How can an antibody grip a surface where exposed strands and small hydrophobic patches lie among long, positively charged side chains? That is the problem posed by this site on a SPOR domain-containing protein from an unclassified Azospirillum.

Target sequence: RAAPAATPAPTPAVVGGSGGWRVQLASVRSEGEAAAEWRRLAGRHSDALGGLSMHVAKVDLGPKGVFYRVQGAGADEARAKSVCAQLRAQNVGCVVVRP

Starting antibody Fv: VH: QVQLQQSAAELARPGASVKMSCKASGYTDDFDTMHWIKQRPGQGLEWIGYIIPEYDLIEYNQKFRDKTTLTADKSSSTAYMQLSSLTSEDSAVYYCARDDYFDAKLEYWGQGTLVTVSA VL: QAVVTQESALTTSPGETVTLTCRSSTGAVTEDDYVNWVQEKPDHLFTGLIGGRLTRIPGVPARFSGSLIGDKAALTITGAQTEDEAIYFCALRESGRYVFGGGTKLTVL

Computed backbone of the complex, before any changes:
């Protein structure tokens, strides 16, 4: 209920070729906002996001402008699906992104 | 600009089903999300659910989970909503509206599809 | 589930500044609620005005702005015009889900 004291989960060993999946968590308007949002989500949801690294994908959506997509990188397919299932169960937006 | 074109009005009998469509034109993004919203005469808006076609991600308002089925055809940029086991309570205008799952702006709205359920 | 509450009706005059509010039964409205403001004009013409983190949607006149005032979300129309007579809905968003308020009928006399 209270925010847990953050002890990062151990990073699982990467088994070759399987860590290219990502989970998308947010889309914001600047790199600074992206870093801040990653810190907030990773701190609050360390059980789900521990061991993943921040990946920011800059995208130009034409008339909509430029967005910075906040993603957690370093997962295999099973991990990415598990992360999003956990986050969505807590009403946190999450979509699995293929490599 | 994106335009959302909804299918024509439906007249149906109690117990029947109807399936309406919402065709998008213009840009499509991976996270484009189509929402469906009900408005009964003199009433406010009730959110029914969404579909993110690219990821086959669907969420329903619990109230509508047994009433509605959301689908989409990515190749034609068309989202569908089916209403089943119709009653007079289902007589309403149904809207599609579009945001991005990660950019929460309900920018584009369809013109509405009127459903009339009468014996 | 949250109940979203708005004034049922407000009246203003051309040139005046008017503020519509939007309250959540579950607590203070924040930027993380991604408040949307939507305008309904006659014959079911819906137009998005504000979304995201209190951001005006492209193409919407600059007189419309979104903000947080105390525990509520607010839509301010600075220098109201007769064509702004409409029903205004707010919606709160969580993980892609929206909850709409009952709408505020704005009359511009």
């Amino acid at each position: 209920r209270a925010a847990p004291a953050a002890t990062p989960a151990p990073t699982p060993a990467v088994v070759g070729g399987s860590g290219g999946w990502r989970v998308q968590l947010a889309s914001v308007r600047s790199e600074g906002e992206a870093a801040a949002e990653w810190r907030r989500l990773a701190g609050r949801h360390s059980d789900a996001l521990g061991g993943l690294s921040m990946h920011v994908a800059k995208v130009d959506l034409g008339p909509k402008g430029v967005f910075y997509r906040v993603q957690g990188a370093g997962a295999d397919e099973a991990r990415a699906k598990s992360v999003c299932a956990q986050l969505r169960a807590q009403n946190v937006g999450c979509v699995v992104v293929r490599p | 600009q994106v335009q959302l074109q909804q299918s024509a009005a439906e007249l149906a009998r109690p117990g029947a089903s109807v399936k309406m469509s919402c065709k998008a034109s213009g840009y499509t993004d991976d996270f484009d999300t189509m929402h469906w919203i009900k408005q009964r005469p003199g009433q406010g808006l009730e959110w029914i659910g969404y579909i993110i076609p690219e990821y086959d991600l669907i969420e329903y308002n619990q109230k509508f989970r047994d009433k509605t089925t959301l689908t989409a055809d990515k190749s034609s940029s068309t989202a569908y909503m089916q209403l089943s086991s119709l009653t007079s309570e289902d007589s309403a205008v149904y809207y599609c509206a579009r945001d991005d799952y990660f950019d929460a702006k309900l920018e584009y709205w369809g013109q509405g599809t009127l459903v009339t359920v009468s014996a | 589930q949250a109940v979203v509450t708005q004034e049922s009706a407000l009246t203003t005059s051309p040139g005046e500044t008017v503020t519509l509010t939007c309250r959540s039964s579950t607590g203070a409205v924040t930027e993380d609620d991604y408040v949307n403001w939507v305008q309904e004009k006659p014959d079911h013409l819906f137009t998005g005005l504000i979304g995201g983190r209190l951001t005006r949607i492209p193409g919407v006149p600059a007189r419309f702005s979104g903000s947080l005032i105390g525990d509520k979300a607010a839509l301010t129309i600075t220098g109201a015009q007769t064509e702004d007579e409409a029903i205004y809905f707010c919606a709160l968003r969580e993980s892609g889900r929206y909850v709409f308020g009952g709408g505020t009928k704005l009359t511009v006399l």

Every structure, gain, loss and tie described here is a computational estimate, not a measurement. Binder residues are marked HC (heavy chain) or LC (light chain), and unmarked residues are the target's. Numbering is sequential along each chain. Each trial modifies the reference, the best design so far.

Problem: HC Thr28 has no steady contact, while HC Phe31 rests against Gln24, Arg69 and Val95. Do HC T28I and HC F31P affect binding?

Solution: They seem to: predicted binding improves, and this becomes the reference. HC Ile28 grazes Arg29, Lys64 and Phe67, and HC Pro31 makes no lasting contact. The pose shifts, adding hydrogen bonds from HC Asp30 to Ser27 and from the HC Asp29 backbone to Lys64, which may explain the gain.

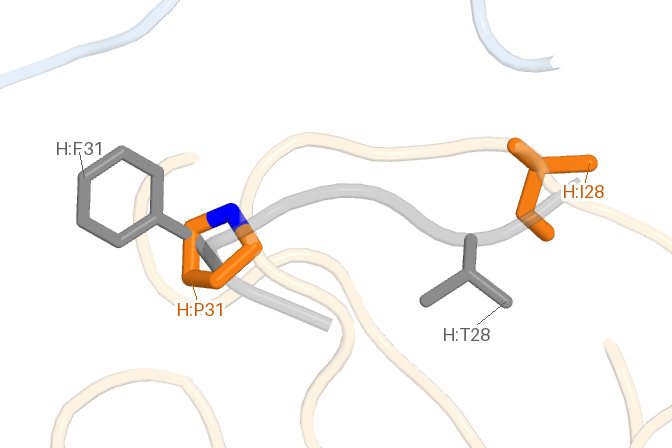
HC F31P and HC T28I, with old side chains gray and new ones orange; target residues, blue in other close-ups, are too distant to draw. These views use one predicted model apiece and draw its polar contacts as dashes; some don't hold up in repeat predictions, and the text doesn't count them.

Problem: HC Tyr55 hydrogen-bonds to Gln24 and touches Val95, and LC Glu94 lies against Asn91. True or false: HC Y55R with LC E94I would favor binding?

Solution: False; modelled binding is about the same, so the reference stays. HC Arg55 keeps the Val95 contact but nears positive Arg69, and LC Ile94 skims Asn91. The hydrogen bond appears dispensable.

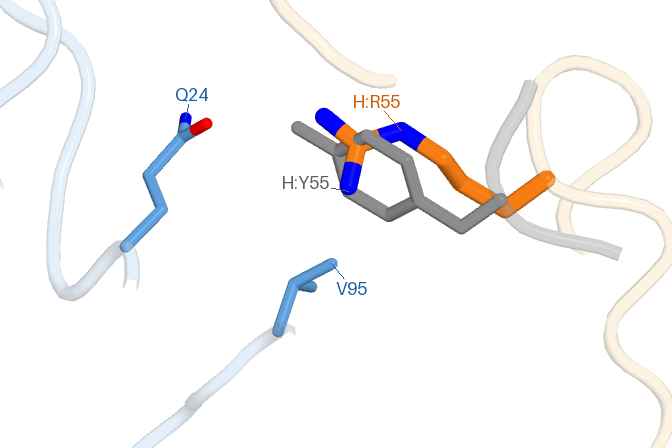
HC Y55R with Gln24 and Val95.

Problem: HC Ile28 grazes the target, while HC Tyr101 covers Gly93 and Val95 and hydrogen-bonds to the Cys94 backbone. Is the binder worse after HC I28Y and HC Y101T?

Solution: Yes, it is predicted to bind far worse. HC Tyr28 remains peripheral, and HC Thr101 hardly reaches Gly93 and Val95. Threonine is probably too short to replace the ring and its hydroxyl.

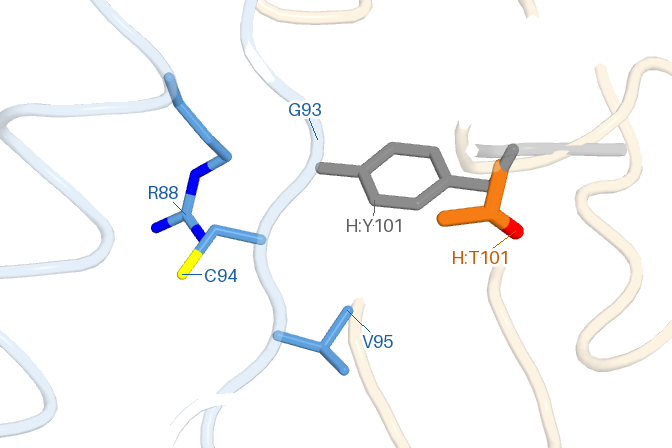
HC Y101T with Arg88, Gly93, Cys94 and Val95.

Problem: At the same two positions, do HC I28N and HC Y101L affect binding?

Solution: They seem to: computed binding weakens greatly. HC Asn28 brushes Lys64, and HC Leu101 only skims Gly93 through Val95. Leucine's side chain cannot hydrogen-bond, so hydrophobic bulk alone may be insufficient here.

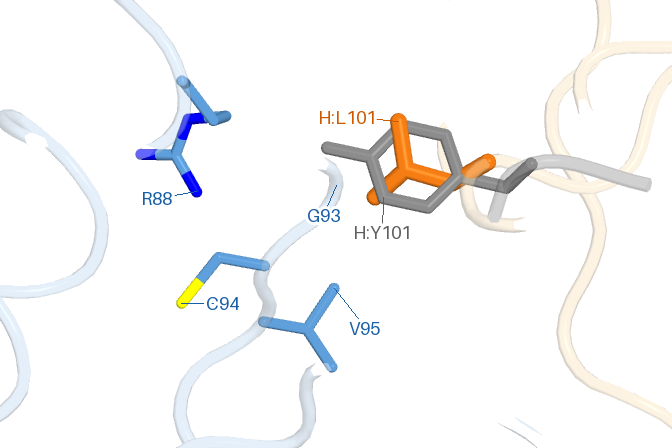
HC Y101L with Arg88, Gly93, Cys94 and Val95.

Problem: HC Asp30 bonds to Ser27, pairs with Arg69 and touches Leu61 and Phe67. HC Phe102 covers Gln24, Leu25, Ala26 and Gly93. True or false: HC D30E with HC F102L would favor binding?

Solution: False; predicted binding is strongly disfavored. No reliable pose emerges, so contacts cannot apportion the blame.

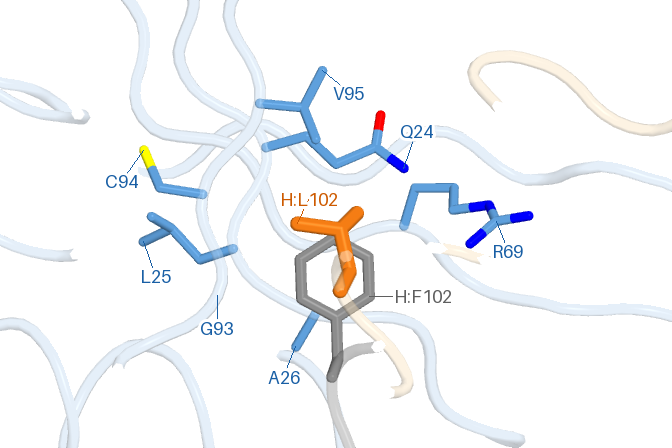
HC F102L near Gln24, Leu25, Ala26 and Gly93.

Problem: HC Tyr27 brushes Lys64, which forms a salt bridge with HC Asp32. Is the binder worse after HC Y27D and HC D32T?

Solution: Yes, modelled binding is worse. HC Asp27 now pairs with Lys64, which HC Thr32 hardly reaches. Moving the acid apparently fails to replace the original bridge.

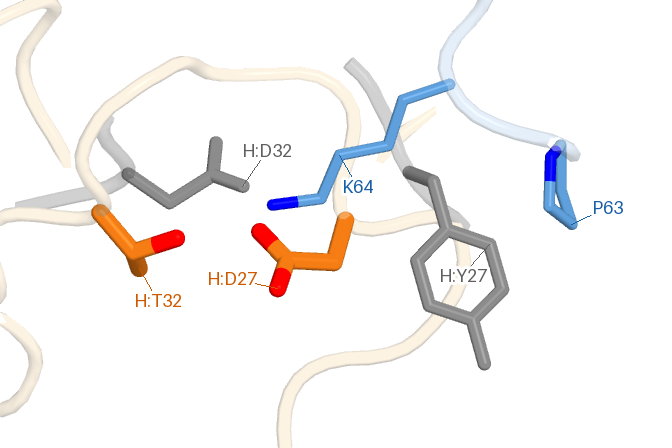
HC Y27D and HC D32T with Pro63 and Lys64.

Problem: HC Asp30 links Ser27 and Arg69. Does HC D30L alone affect binding?

Solution: It seems to: predicted binding weakens sharply. HC Leu30 makes only a backbone hydrogen bond to Arg69, and HC Asp32 loses its bridge to Lys64. This single change shows that the aspartate matters, probably because its carboxylate satisfies a hydroxyl and a positive charge at once.

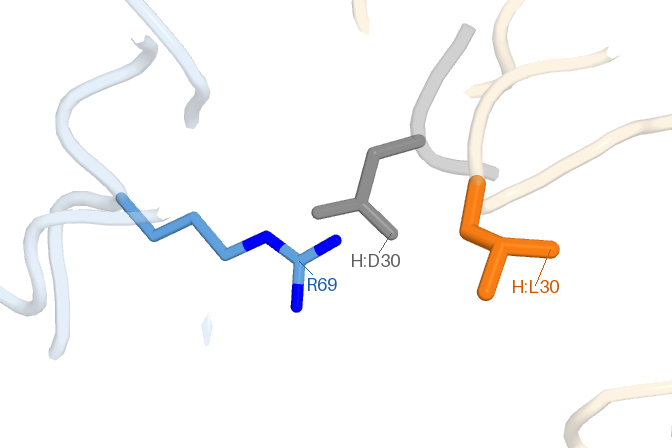
HC D30L with Arg69.

Problem: HC Phe102 lies across Gln24 through Ala26, while LC Asp32 pairs with Arg44 and bonds through its backbone to Asn91. True or false: HC F102N with LC D32E would favor binding?

Solution: False; computed binding is far worse, with no dependable pose. A small amide may replace the broad ring poorly, though the longer acid could contribute.

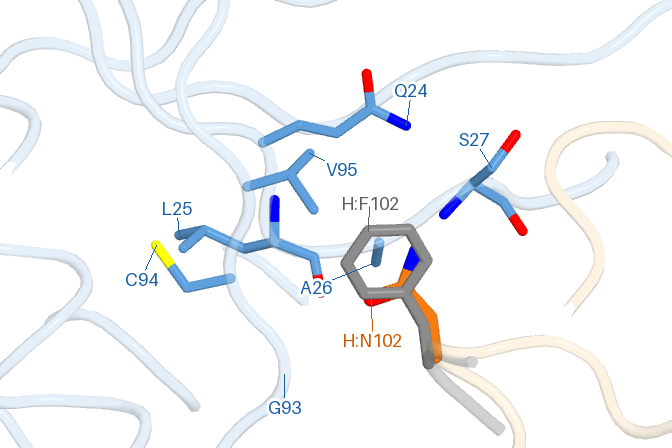
HC F102N overlaid on the reference pose, near Gln24, Leu25, Ala26 and Gly93.

Problem: HC Leu57 just reaches Arg88, and HC Phe102 covers its strand patch. Is the binder worse after HC L57M and HC F102L?

Solution: Yes, it is expected to bind far worse. HC Met57 settles against Arg88 and HC Leu102 still covers the patch, but HC Asp30 leaves Leu61 and Phe67. A flat ring may seat the loops better than a branched chain does.

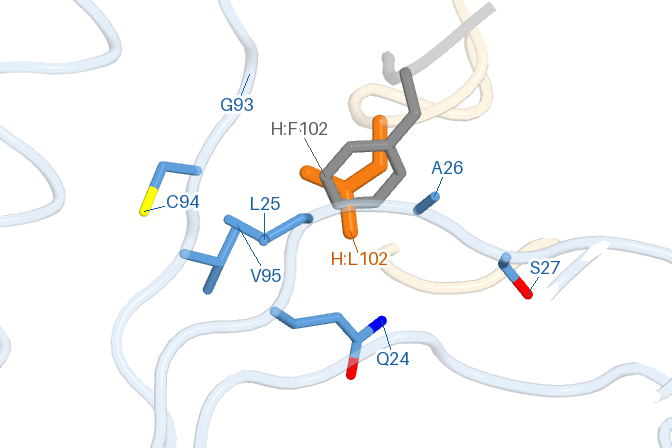
HC F102L with Gln24 through Ser27 and Gly93 through Val95.

Problem: HC Asp29 hydrogen-bonds to Lys64 through its backbone. Does HC D29Y affect binding?

Solution: It seems to: predicted binding improves, and HC Tyr29 joins the reference. The same bond persists, as it needs no particular side chain. The contacts do not explain the gain.

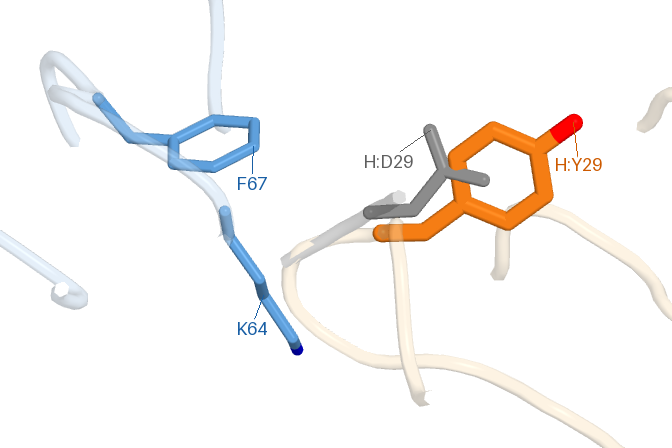
HC D29Y with Lys64 and Phe67.

Problem: HC Asp30 holds Ser27 and Arg69, and HC Tyr101 bonds to the Cys94 backbone. True or false: HC D30N with HC Y101R would favor binding?

Solution: False; modelled binding falls steeply, and the pose is uncertain. Removing an acid and adding a base plausibly suits this positive surface badly.

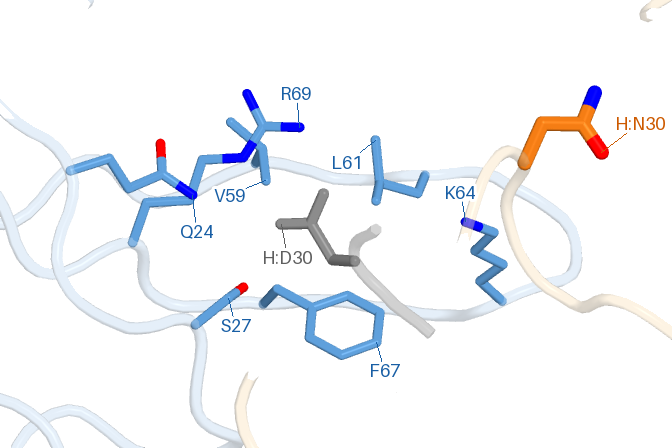
HC D30N overlaid on the reference pose, near Ser27, Leu61, Phe67 and Arg69.

Problem: HC Asp30 pairs with Arg69, and the LC Arg93 backbone bonds to Asn91. Is the binder worse after HC D30L and LC R93Y?

Solution: Yes, predicted binding is far worse, without a trustworthy pose. HC D30L was already damaging alone, so little can be learned about LC Tyr93.

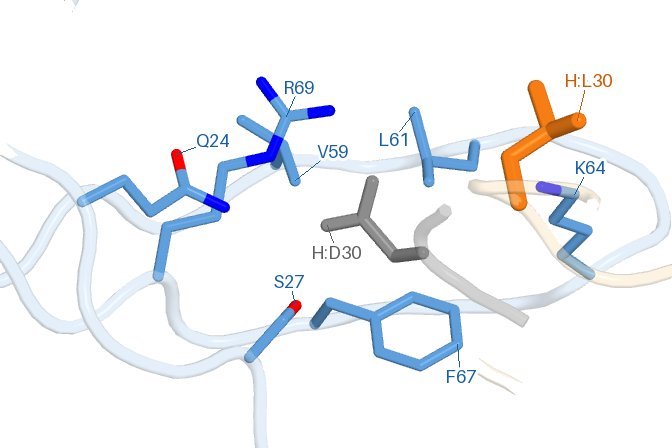
HC D30L overlaid on the reference pose, near Ser27, Leu61, Phe67 and Arg69.

Problem: HC Ile28 grazes the target, while HC Asp30 sits among Ser27, Leu61, Phe67 and Arg69. Do HC I28T and HC D30E affect binding?

Solution: They seem to: computed binding weakens. HC Thr28 has no steady partner, while HC Glu30 keeps all four. Its extra methylene may strain the fit, although neither change is isolated.

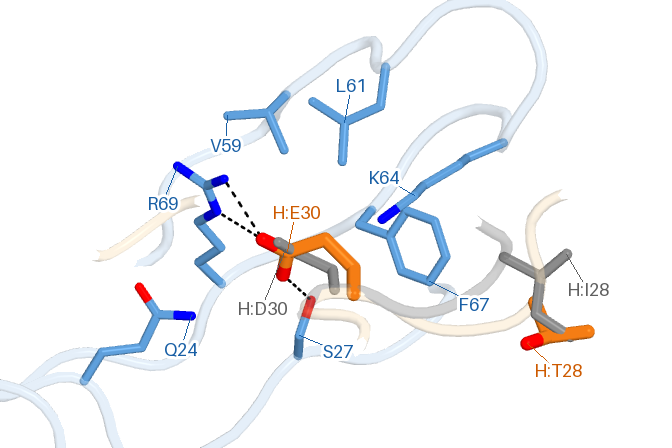
HC D30E and HC I28T with Ser27, Leu61, Phe67 and Arg69.

Problem: HC Ile28 skims Arg29, Lys64 and Phe67, and LC Glu94 now only brushes Asn91. True or false: HC I28V with LC E94R would favor binding?

Solution: False; predicted binding is essentially unaffected, and the reference stays. HC Val28 skims the same residues. LC Arg94 rests on Asn91, perhaps offsetting the lost backbone bonds from LC Asp32 and LC Arg93 to that residue.

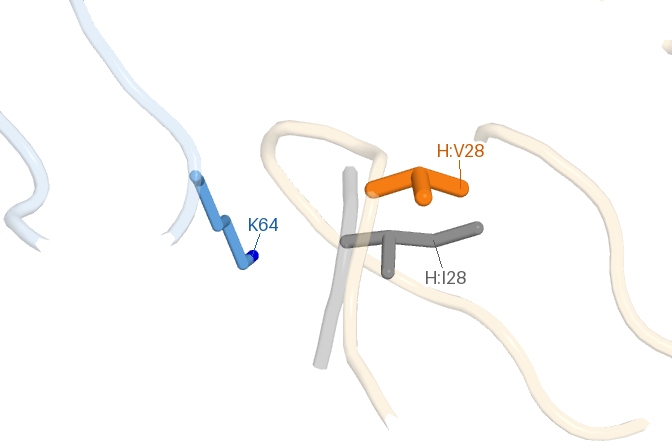
HC I28V with Lys64.

Problem: Starting from those same light contacts, is the binder worse after HC I28T and LC E94L?

Solution: No, it is predicted to bind better, and both changes enter the reference. The new residues brush the same partners as the old, leaving the gain unexplained.

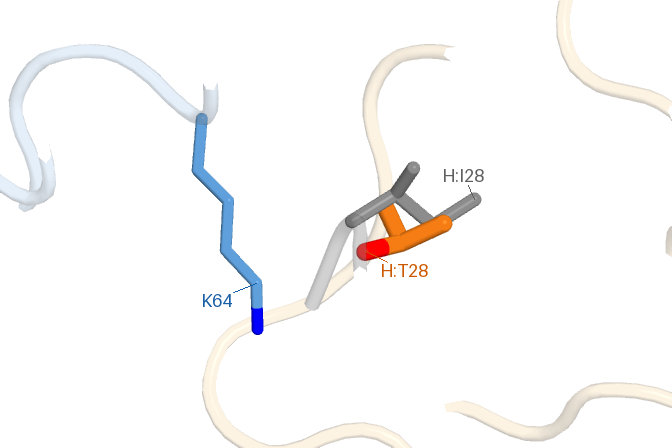
HC I28T with Lys64.

Problem: HC Thr28 grazes Arg29, Lys64 and Phe67, and HC Asp103 has no steady partner. Do HC T28I and HC D103E affect binding?

Solution: They seem to: modelled binding weakens. Contacts at both positions are unchanged, but LC Arg53 loses a salt bridge to Glu37, suggesting an indirect cost.

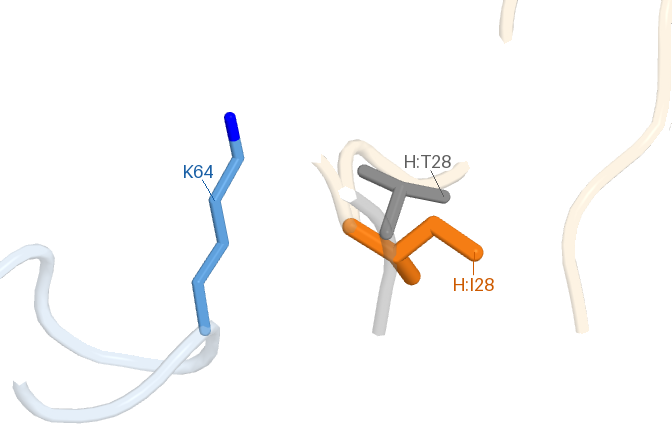
HC T28I with Lys64.

Problem: HC Tyr27 now lies against Lys64, and HC Asp30 holds Ser27 and Arg69. True or false: HC Y27F with HC D30Q would favor binding?

Solution: False; computed binding is much weaker. HC Phe27 loses steady contact, HC Gln30 merely brushes Leu61, and salt bridges to Arg69, Lys64 and Glu37 disappear. The missing carboxylate is a likely cause.

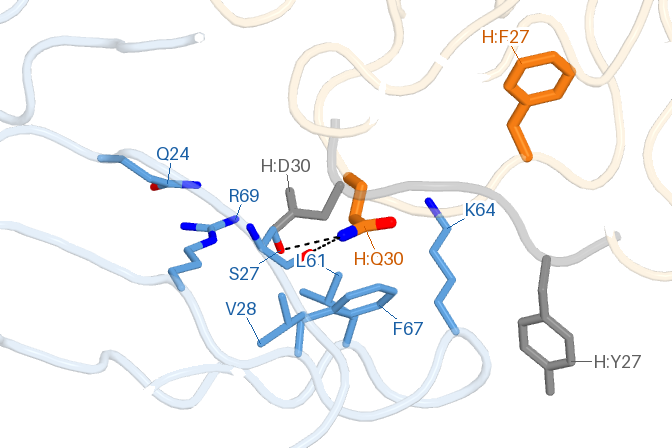
HC D30Q and HC Y27F with Ser27, Leu61, Lys64 and Arg69.

Problem: HC Pro31 makes no lasting contact, and LC Gly96 just reaches Asn91. Is the binder worse after HC P31F and LC G96Q?

Solution: Yes, predicted binding is far worse. Yet HC Phe31 regains Gln24, Arg69 and Val95, and LC Gln96 skims Asn91 through Gly93. Proline or glycine may support a loop shape worth more than the added contacts.

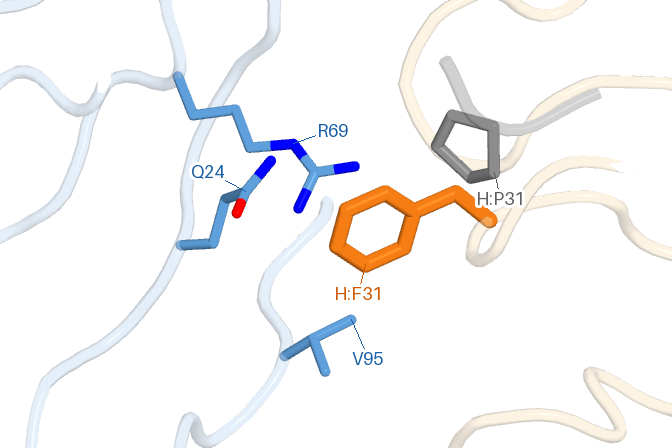
HC P31F with Gln24, Arg69 and Val95.

The best design carries HC D29Y, HC F31P and LC E94L, with HC Thr28 restored, and is predicted to bind far better than the start.

Final design: VH: QVQLQQSAAELARPGASVKMSCKASGYTYDPDTMHWIKQRPGQGLEWIGYIIPEYDLIEYNQKFRDKTTLTADKSSSTAYMQLSSLTSEDSAVYYCARDDYFDAKLEYWGQGTLVTVSA VL: QAVVTQESALTTSPGETVTLTCRSSTGAVTEDDYVNWVQEKPDHLFTGLIGGRLTRIPGVPARFSGSLIGDKAALTITGAQTEDEAIYFCALRLSGRYVFGGGTKLTVL

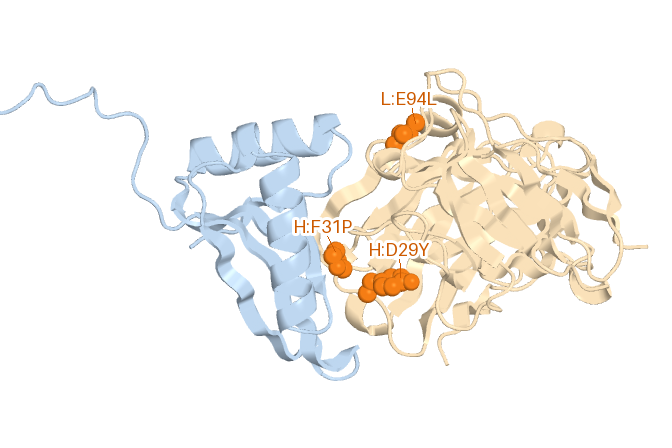
The final complex, with the target pale blue, the binder pale orange and side chains that differ from the start as orange spheres.

The predictions favor a short acid at HC 30, serving Ser27 and Arg69 beside Leu61 and Phe67. They also favor tyrosine at HC 101 for Gly93 and the Cys94 backbone, and phenylalanine at HC 102 over Gln24 through Ala26, although both rings are tested only in paired changes. Lys64 is surrounded by HC Tyr27, the HC Tyr29 backbone and the acids HC Asp32 and HC Glu54. LC Asp32 and LC Arg53 pair with Arg44 and Glu37, while LC backbone groups hydrogen-bond to Asn91.

HC 28, HC 55 and LC 94 appear to tolerate some variety. The predictions argue against lengthening or neutralizing HC Asp30, replacing either central ring with a nonaromatic side chain, moving the acid from HC 32 to HC 27, or trading HC Pro31 and LC Gly96 together for bulkier residues, even when that adds contacts.